Interviewer: The target is a DUF4390 domain-containing protein from unclassified Porticoccaceae: MLMATTVLSVEGHGLASASAKIEVRPNRLVELRVQFDFIELLNHGSKVYPLAVVAALPDEKFALLYKEVIKLFDNELKVMLGTKAVVLNKRYPTAQQMFSLLKGQLVDSQFSNPASKLYTYSDRRFFQVLAFDFKLLTAQESSQLKVTFPKELGDIYITYSKPKSSSLHPGESWQPN

The starting minibinder is: DYEYFYDKETGLFFVRDKDTDAYLIGFYYKGKLYLFRIPKDFVSVDKDDDTYIVWINFDGEWIRYEFDADR

The two are predicted to dock like this:
């Protein structure tokens, strides 16, 4: 009954552990940022990885684990423009940077007190981010964009933005449409 | 009431609470030492003379850490 479990994540307007932000820049650069909880990603594959156990790994063992996560994205994250597959420029944190974020997550969980007690699930300081970019040939090409994510991310919340520019004369008002 | 053992190669501390004979693992994070427990099903501790051998289970593999007063 996965829906009963995911219904408990019904506060999930901000409770989805994974999200992606897709931004089309004015220079036809498209930026894709995938935000996720590293431990939750590992556990979605039916393995149980307590954060404390992962945080105690030797650097070399963590680097191997991180490499497997990177492989998952290399194989399962797909970006299409119509029928054409897009080659992504990948901007990944180093293993050391990722490991430092996970250690920080553990520290906060072990030293929760009244002063730190209301860290929300959406607190971005502890979410991990992988970033990608690519160029469009034309701005109109963005309408054909399709992104497929690794299913191990579970439910994923998407934010898409594309800038719109206009000029105003004195006294005119702006509206988003 | 705490006895601290440090391993330079891993950056980990092994900590024994001498009053309760409990064990903790620790590391420095942003210049401060933080101590935490590994869930008991994932850790095994042996003492051999002045050396503590700590085994941590990761996905069925027991990873060995050695802590002694001379290191």
């Amino acid at each position: 009954m996965l829906m009963a479990t995911t219904v408990l994540s019904v506060e999930g307007h901000g409770l989805a552990s994974a999200s992606a932000k897709i931004e089309v820049r004015p220079n036809r650069l498209v930026e894709l940022r995938v935000q996720f909880d590293f431990i939750e990603l590992l556990n979605h594959g039916s393995k149980v990885y307590p954060l404390a156990v992962v945080a105690a790994l030797p650097d070399e063992k963590f680097a191997l684990l991180y490499k497997e996560v990177i492989k998952l994205f290399d194989n399962e994250l797909k970006v299409m423009l119509g029928t054409k597959a897009v080659v992504l420029n990948k901007r990944y944190p180093t293993a050391q940077q990722m490991f430092s974020l996970l250690k920080g997550q553990l520290v906060d969980s072990q030293f929760s007190n009244p002063a730190s007690k209301l860290y929300t699930y959406s607190d971005r300081r502890f979410f991990q981010v992988l970033a990608f970019d690519f160029k469009l040939l034309t701005a109109q090409e963005s309408s054909q964009l399709k992104v497929t994510f690794p299913k191990e991310l579970g439910d994923i919340y998407i934010t898409y933005s594309k800038p719109k520019s206009s000029s105003l004369h004195p006294g005119e008002s702006w509206q988003p449409n | 009431d705490y006895e601290y053992f440090y391993d330079k190669e891993t950056g980990l501390f092994f900590v024994r609470d001498k009053d309760t004979d409990a064990y903790l693992i620790g590391f420095y994070y942003k210049g401060k030492l933080y101590l935490f427990r590994i869930p008991k099903d994932f850790v095994s501790v042996d003492k051999d003379d002045d050396t503590y051998i700590v085994w941590i289970n990761f996905d069925g593999e027991w990873i060995r850490y050695e802590f002694d007063a001379d290191r």

Designer: Every structure and binding outcome here is computed, and none is measured.

Interviewer: Is the binder predicted to bind better or worse with Y to S at position 29, Y to V at 34 and L to W at 35?

Designer: Binder Y29 touches target K103, G104 and V107, Y34 touches target V107 and F111, and L35 has no steady partner. Far worse, the prediction suggests. No reliable complex emerges, and the changes can't be judged separately.

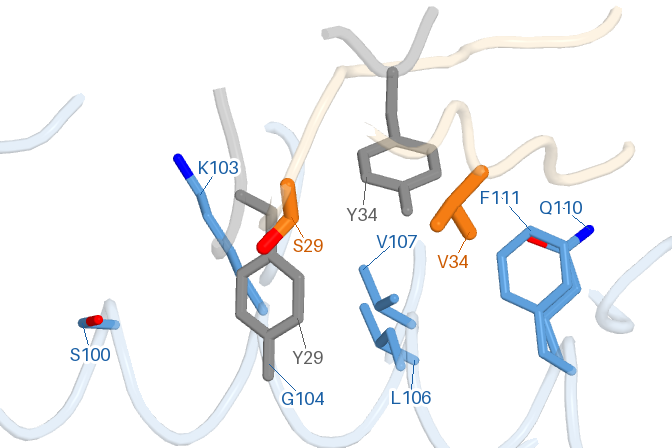
Changes at binder positions 29 and 34, old side chains gray and new orange, with target K103, V107 and F111 in blue. In every panel, a dashed line is a polar contact in that particular model; the text goes by what most predictions agree on, which may be fewer bonds.

Interviewer: Is predicted binding better with I to T at position 38 and F to Y at 42?

Designer: I38 rests on target A52 and V53, F42 on target P50 and V53. No, it's predicted to be far worse, with no dependable placement. Both changes add hydroxyls, which this nonpolar patch may tolerate poorly.

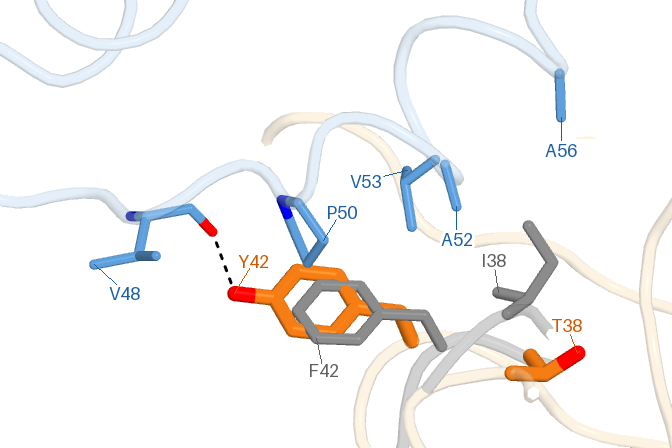
Threonine 38 and tyrosine 42 near target P50, A52 and V53.

Interviewer: Would you keep or drop Y to Q at position 29?

Designer: That replaces the ring against target K103, G104 and V107. Drop it; predicted binding suffers. Glutamine retains only V107, while binder Y34 loses target F111 and binder I38 loses target V53, suggesting looser packing.

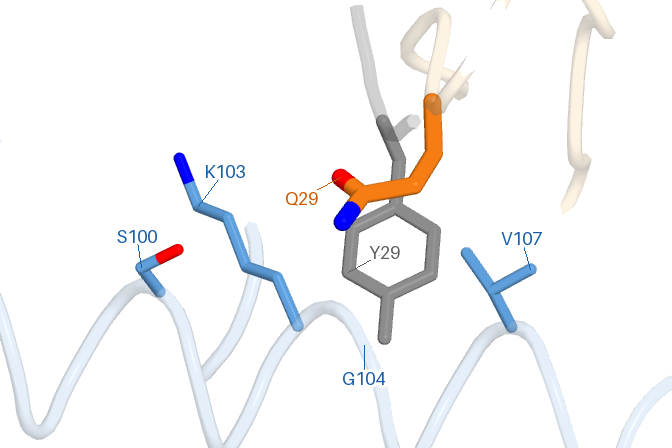
Glutamine replacing tyrosine 29, beside target K103, G104 and V107.

Interviewer: Is modelled binding impaired by Y to F at position 34, R to I at 37 and E to D at 61?

Designer: Y34 meets target V107 and F111, R37 grazes target A52, and E61 forms a salt bridge with target K61. Yes, severely, in the prediction. With no convincing complex, the cause is unclear.

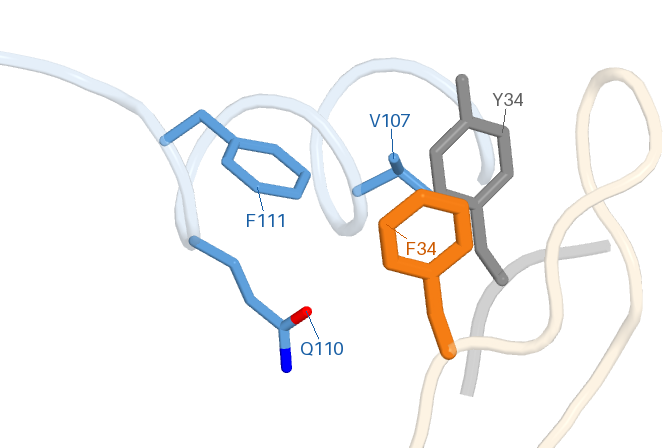
Phenylalanine replacing tyrosine 34, beside target V107, Q110 and F111.

Interviewer: Better or worse with just I to V at position 38?

Designer: This is the isoleucine on target A52 and V53. Far worse, as modelled, and the binder finds no settled position. Valine is only one carbon smaller, so reach probably matters here.

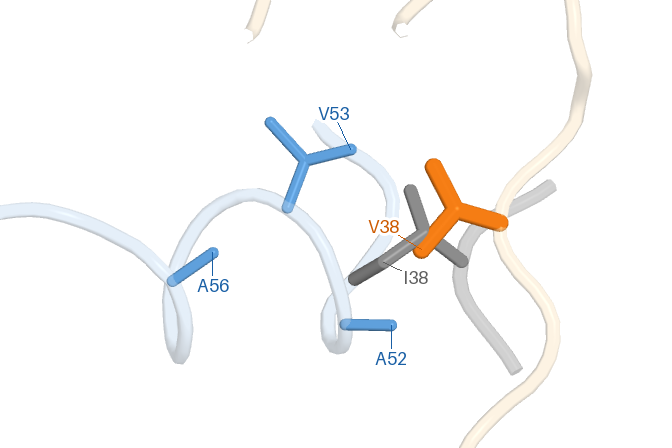
Valine replacing isoleucine 38, near target A52, V53 and A56.

Interviewer: Does computed binding improve with I to M at position 38, N to F at 57 and I to D at 63?

Designer: Besides I38's contacts, N57 brushes target V53, and I63 lies against target P58 and K61. No, it's predicted to be worse. M38 keeps its partners and adds target A56. D63 leaves P58 and pairs with K61, while binder E61 loses its salt bridge and binder Y65 its hydrogen bond to target A56. The aspartate may disturb this edge, though it isn't tested alone.

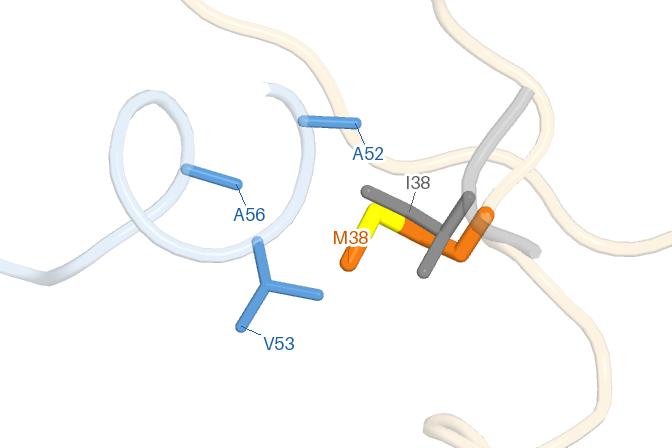
Methionine replacing isoleucine 38, near target A52, V53 and A56.

Interviewer: Keep or drop the mutant with F to Y at position 58 and D to Q at 59?

Designer: F58 sits among target Y49, V53, L57 and L65, while D59 pairs with target K47 and hydrogen-bonds to Y49. Drop it; predicted binding suffers greatly. No trustworthy arrangement remains to show why.

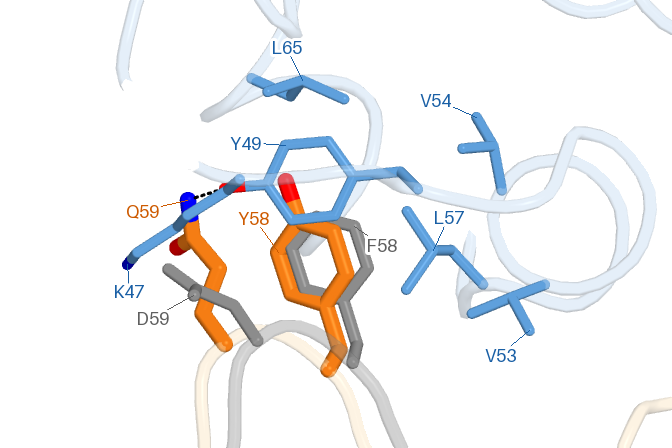
Tyrosine 58 and glutamine 59 near target K47, Y49 and L57.

Interviewer: Do Y to K at position 2 and I to L at 56 impair modelled binding?

Designer: Y2 has no steady contact, and I56 skims target V53 and A56. Not at all; predicted binding is enhanced, so this mutant replaces the starting design as the reference. L56 skims only A56, and K2 stays unengaged. Binder I25 gains target A52 and A56, and binder F36 gains target L51, though some other contacts lapse. Subtle repacking may explain the gain.

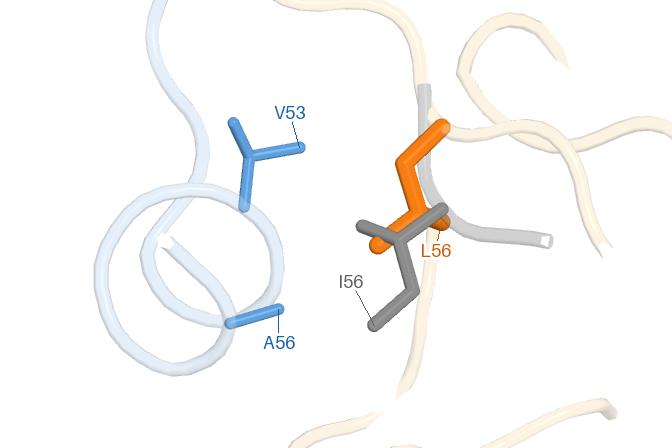
Leucine replacing isoleucine 56, near target V53 and A56.

Interviewer: Is it expected to bind better or worse with F to M at position 36, R to K at 37 and Y to F at 65?

Designer: F36 spans target L51, A52, A55, L106 and Q110, and R37 makes only glancing contacts. Y65 touches target P58 and hydrogen-bonds to the backbone of target A56. Worse, the prediction says. M36 loses A55 and Q110, K37 stays marginal, and F65 merely grazes A56. Losing both the broad ring at 36 and the hydroxyl at 65 plausibly hurts.

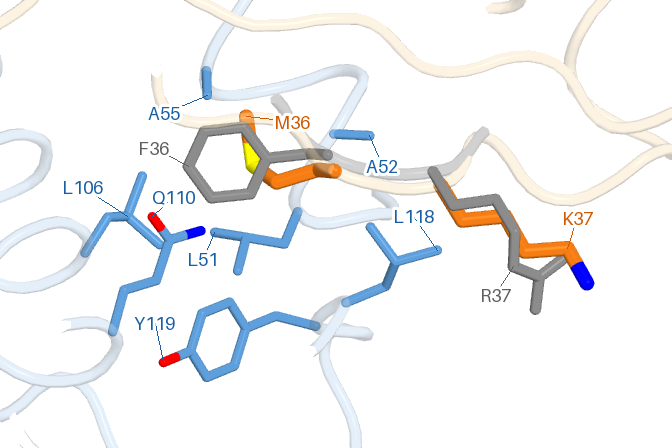
Methionine 36 and lysine 37 near target A52, L106 and Q110.

Interviewer: Is computed binding better after Y to A at position 34, or not?

Designer: The tyrosine leans on target V107 and F111. Better, yes, by prediction, and this becomes the reference. A34 touches target V107 and Q110, binder K32 takes over F111, and binder L35 gains a backbone hydrogen bond to Q110. Less bulk probably lets the strand approach the target helix.

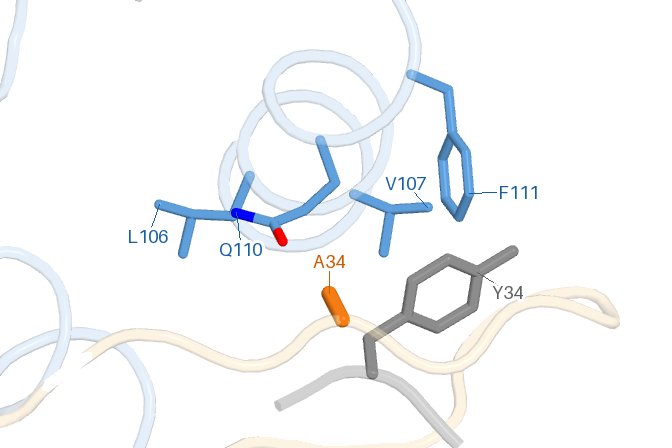
Alanine replacing tyrosine 34, beside target V107, Q110 and F111.

Interviewer: Would you keep D to Y at position 59?

Designer: D59 touches target Y49 and forms a salt bridge with target K47. Drop it; modelled binding suffers. Tyrosine touches both and hydrogen-bonds to Y49, which seemingly doesn't repay the lost charge pairing.

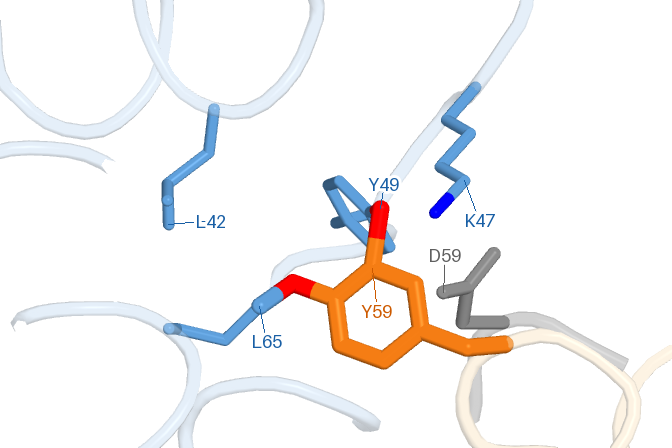
Tyrosine replacing aspartate 59, beside target K47 and Y49.

Interviewer: Is predicted binding impaired by F to E at position 27, F to V at 42 and F to I at 58?

Designer: F27 covers target A55, K103, L106 and V107, F42 covers target V48, P50 and V53, and F58 occupies the patch around target L57. Yes, heavily, as computed. No credible complex forms, perhaps because three rings vanish and a charge lands on a largely nonpolar surface.

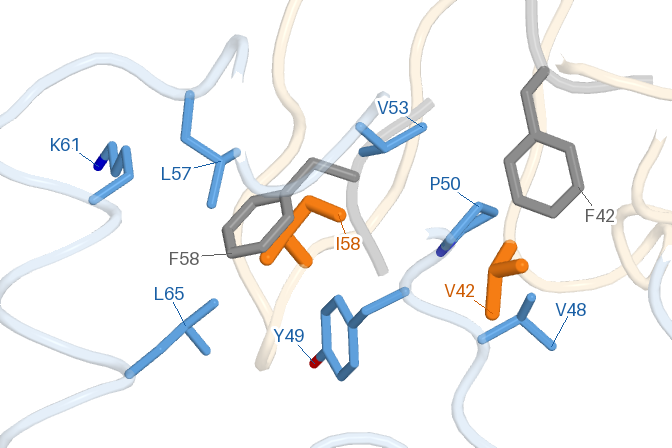
Valine 42 and isoleucine 58 near target P50, V53 and L57.

Interviewer: Better or worse with I to V at position 25, A to V at 34 and L to F at 35?

Designer: I25 touches target A52 and A56, A34 touches target V107 and Q110, and L35's backbone bonds to Q110. The prediction is far worse. Both valines keep those partners, but F35 loses the hydrogen bond. Added bulk may push the strand away, though the contacts hardly explain so large a fall.

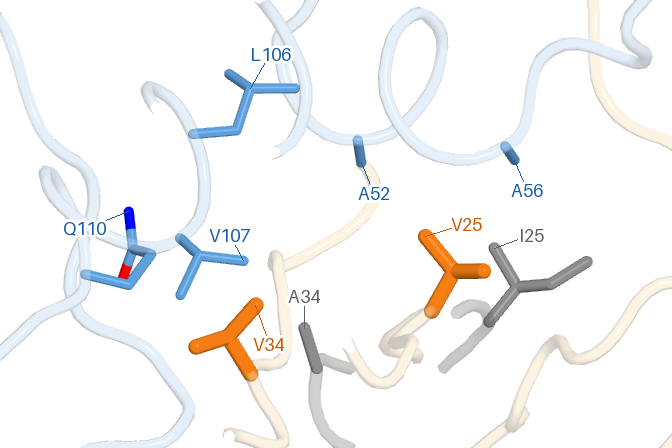
Valines at 25 and 34 near target A52, A56, V107 and Q110.

Interviewer: Is modelled binding better with Y to Q at position 29 and K to R at 32?

Designer: Y29 now hydrogen-bonds to target S100 besides touching K103, G104 and V107, and K32 lies on target V107 and F111. Not better; predicted binding is about the same, so the reference stays. R32 keeps those partners. Q29 retains V107 and bonds to G104's backbone, perhaps offsetting the lost ring.

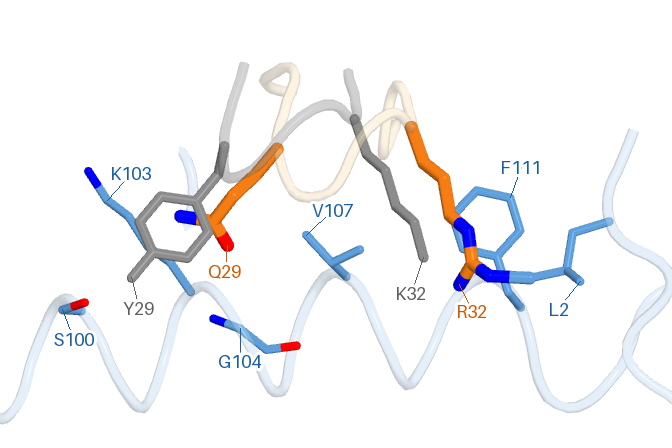
Glutamine 29 and arginine 32 near target G104, V107 and F111.

Interviewer: Keep or drop Y to Q at position 29, F to N at 58 and R to N at 71?

Designer: Y29 lies along the target helix from S100 to V107, F58 touches target Y49, V53, L57, K61 and L65, and R71 has no steady partner. Keep it; predicted binding improves. Q29 touches target K103 and bonds to G104's backbone, N58 retains only L57, and N71 stays free. Binder K30 gains a salt bridge with target D108, binder P39 reaches target T120, and binder D59 trades target K47 for V48. The binder may be settling differently, but no single change can take the credit.

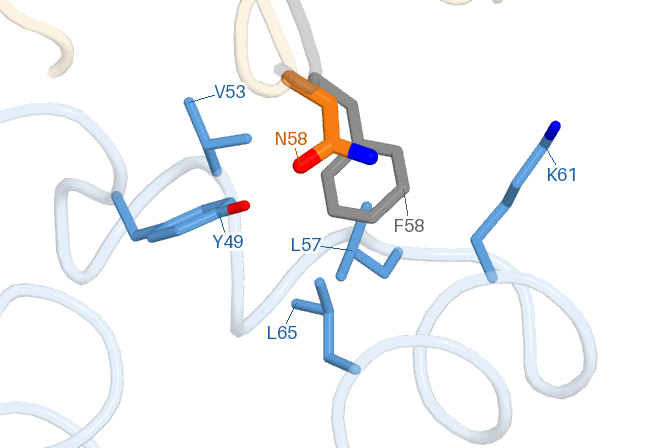
Asparagine replacing phenylalanine 58, near target Y49, V53, L57 and L65.

Interviewer: Which design is best overall?

Designer: That mutant, predicted to bind far better than the start, with a confidently modelled interface. It carries Y to K at position 2, Y to Q at 29, Y to A at 34, I to L at 56, F to N at 58 and R to N at 71: DKEYFYDKETGLFFVRDKDTDAYLIGFYQKGKLALFRIPKDFVSVDKDDDTYIVWLNNDGEWIRYEFDADN

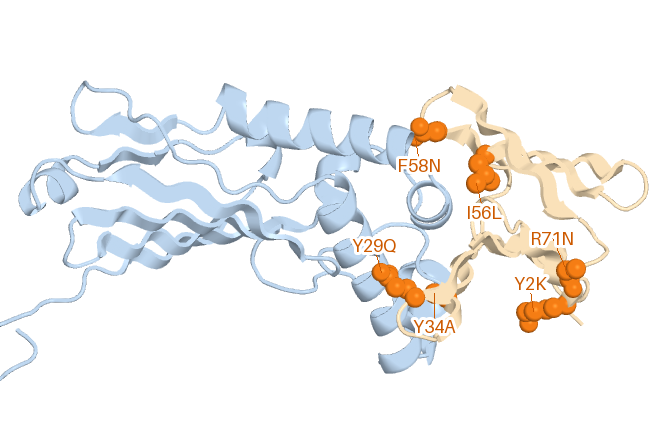
The final complex, target pale blue and binder pale orange, with changed side chains as orange spheres.

Interviewer: What does this target want from a binder?

Designer: The predictions favor a nonpolar core. Binder I25, F27 and F36 cover target A52, A55, A56, L106 and V107, while binder I38 and F42 cover the patch around target P50, A52 and V53. They also favor a small residue at binder position 34, which seems to let the neighboring backbone bond to target Q110.

Around that core, they favor polar partners: binder K30 for target D108, binder E61 for target K61, binder D59 for target Y49, and binder Y65's hydroxyl for the backbone of target A56. Glutamine at 29 depends on context, losing alone in the starting design but appearing in the best, and position 58 need not be aromatic.

They disfavor valine at 38 and tyrosine at 59. On the weaker evidence of combined changes, they also argue against hydroxyls at 38 and 42, extra bulk at 34 and 35, aspartate at 63, and removing the rings at 27, 36 and 42.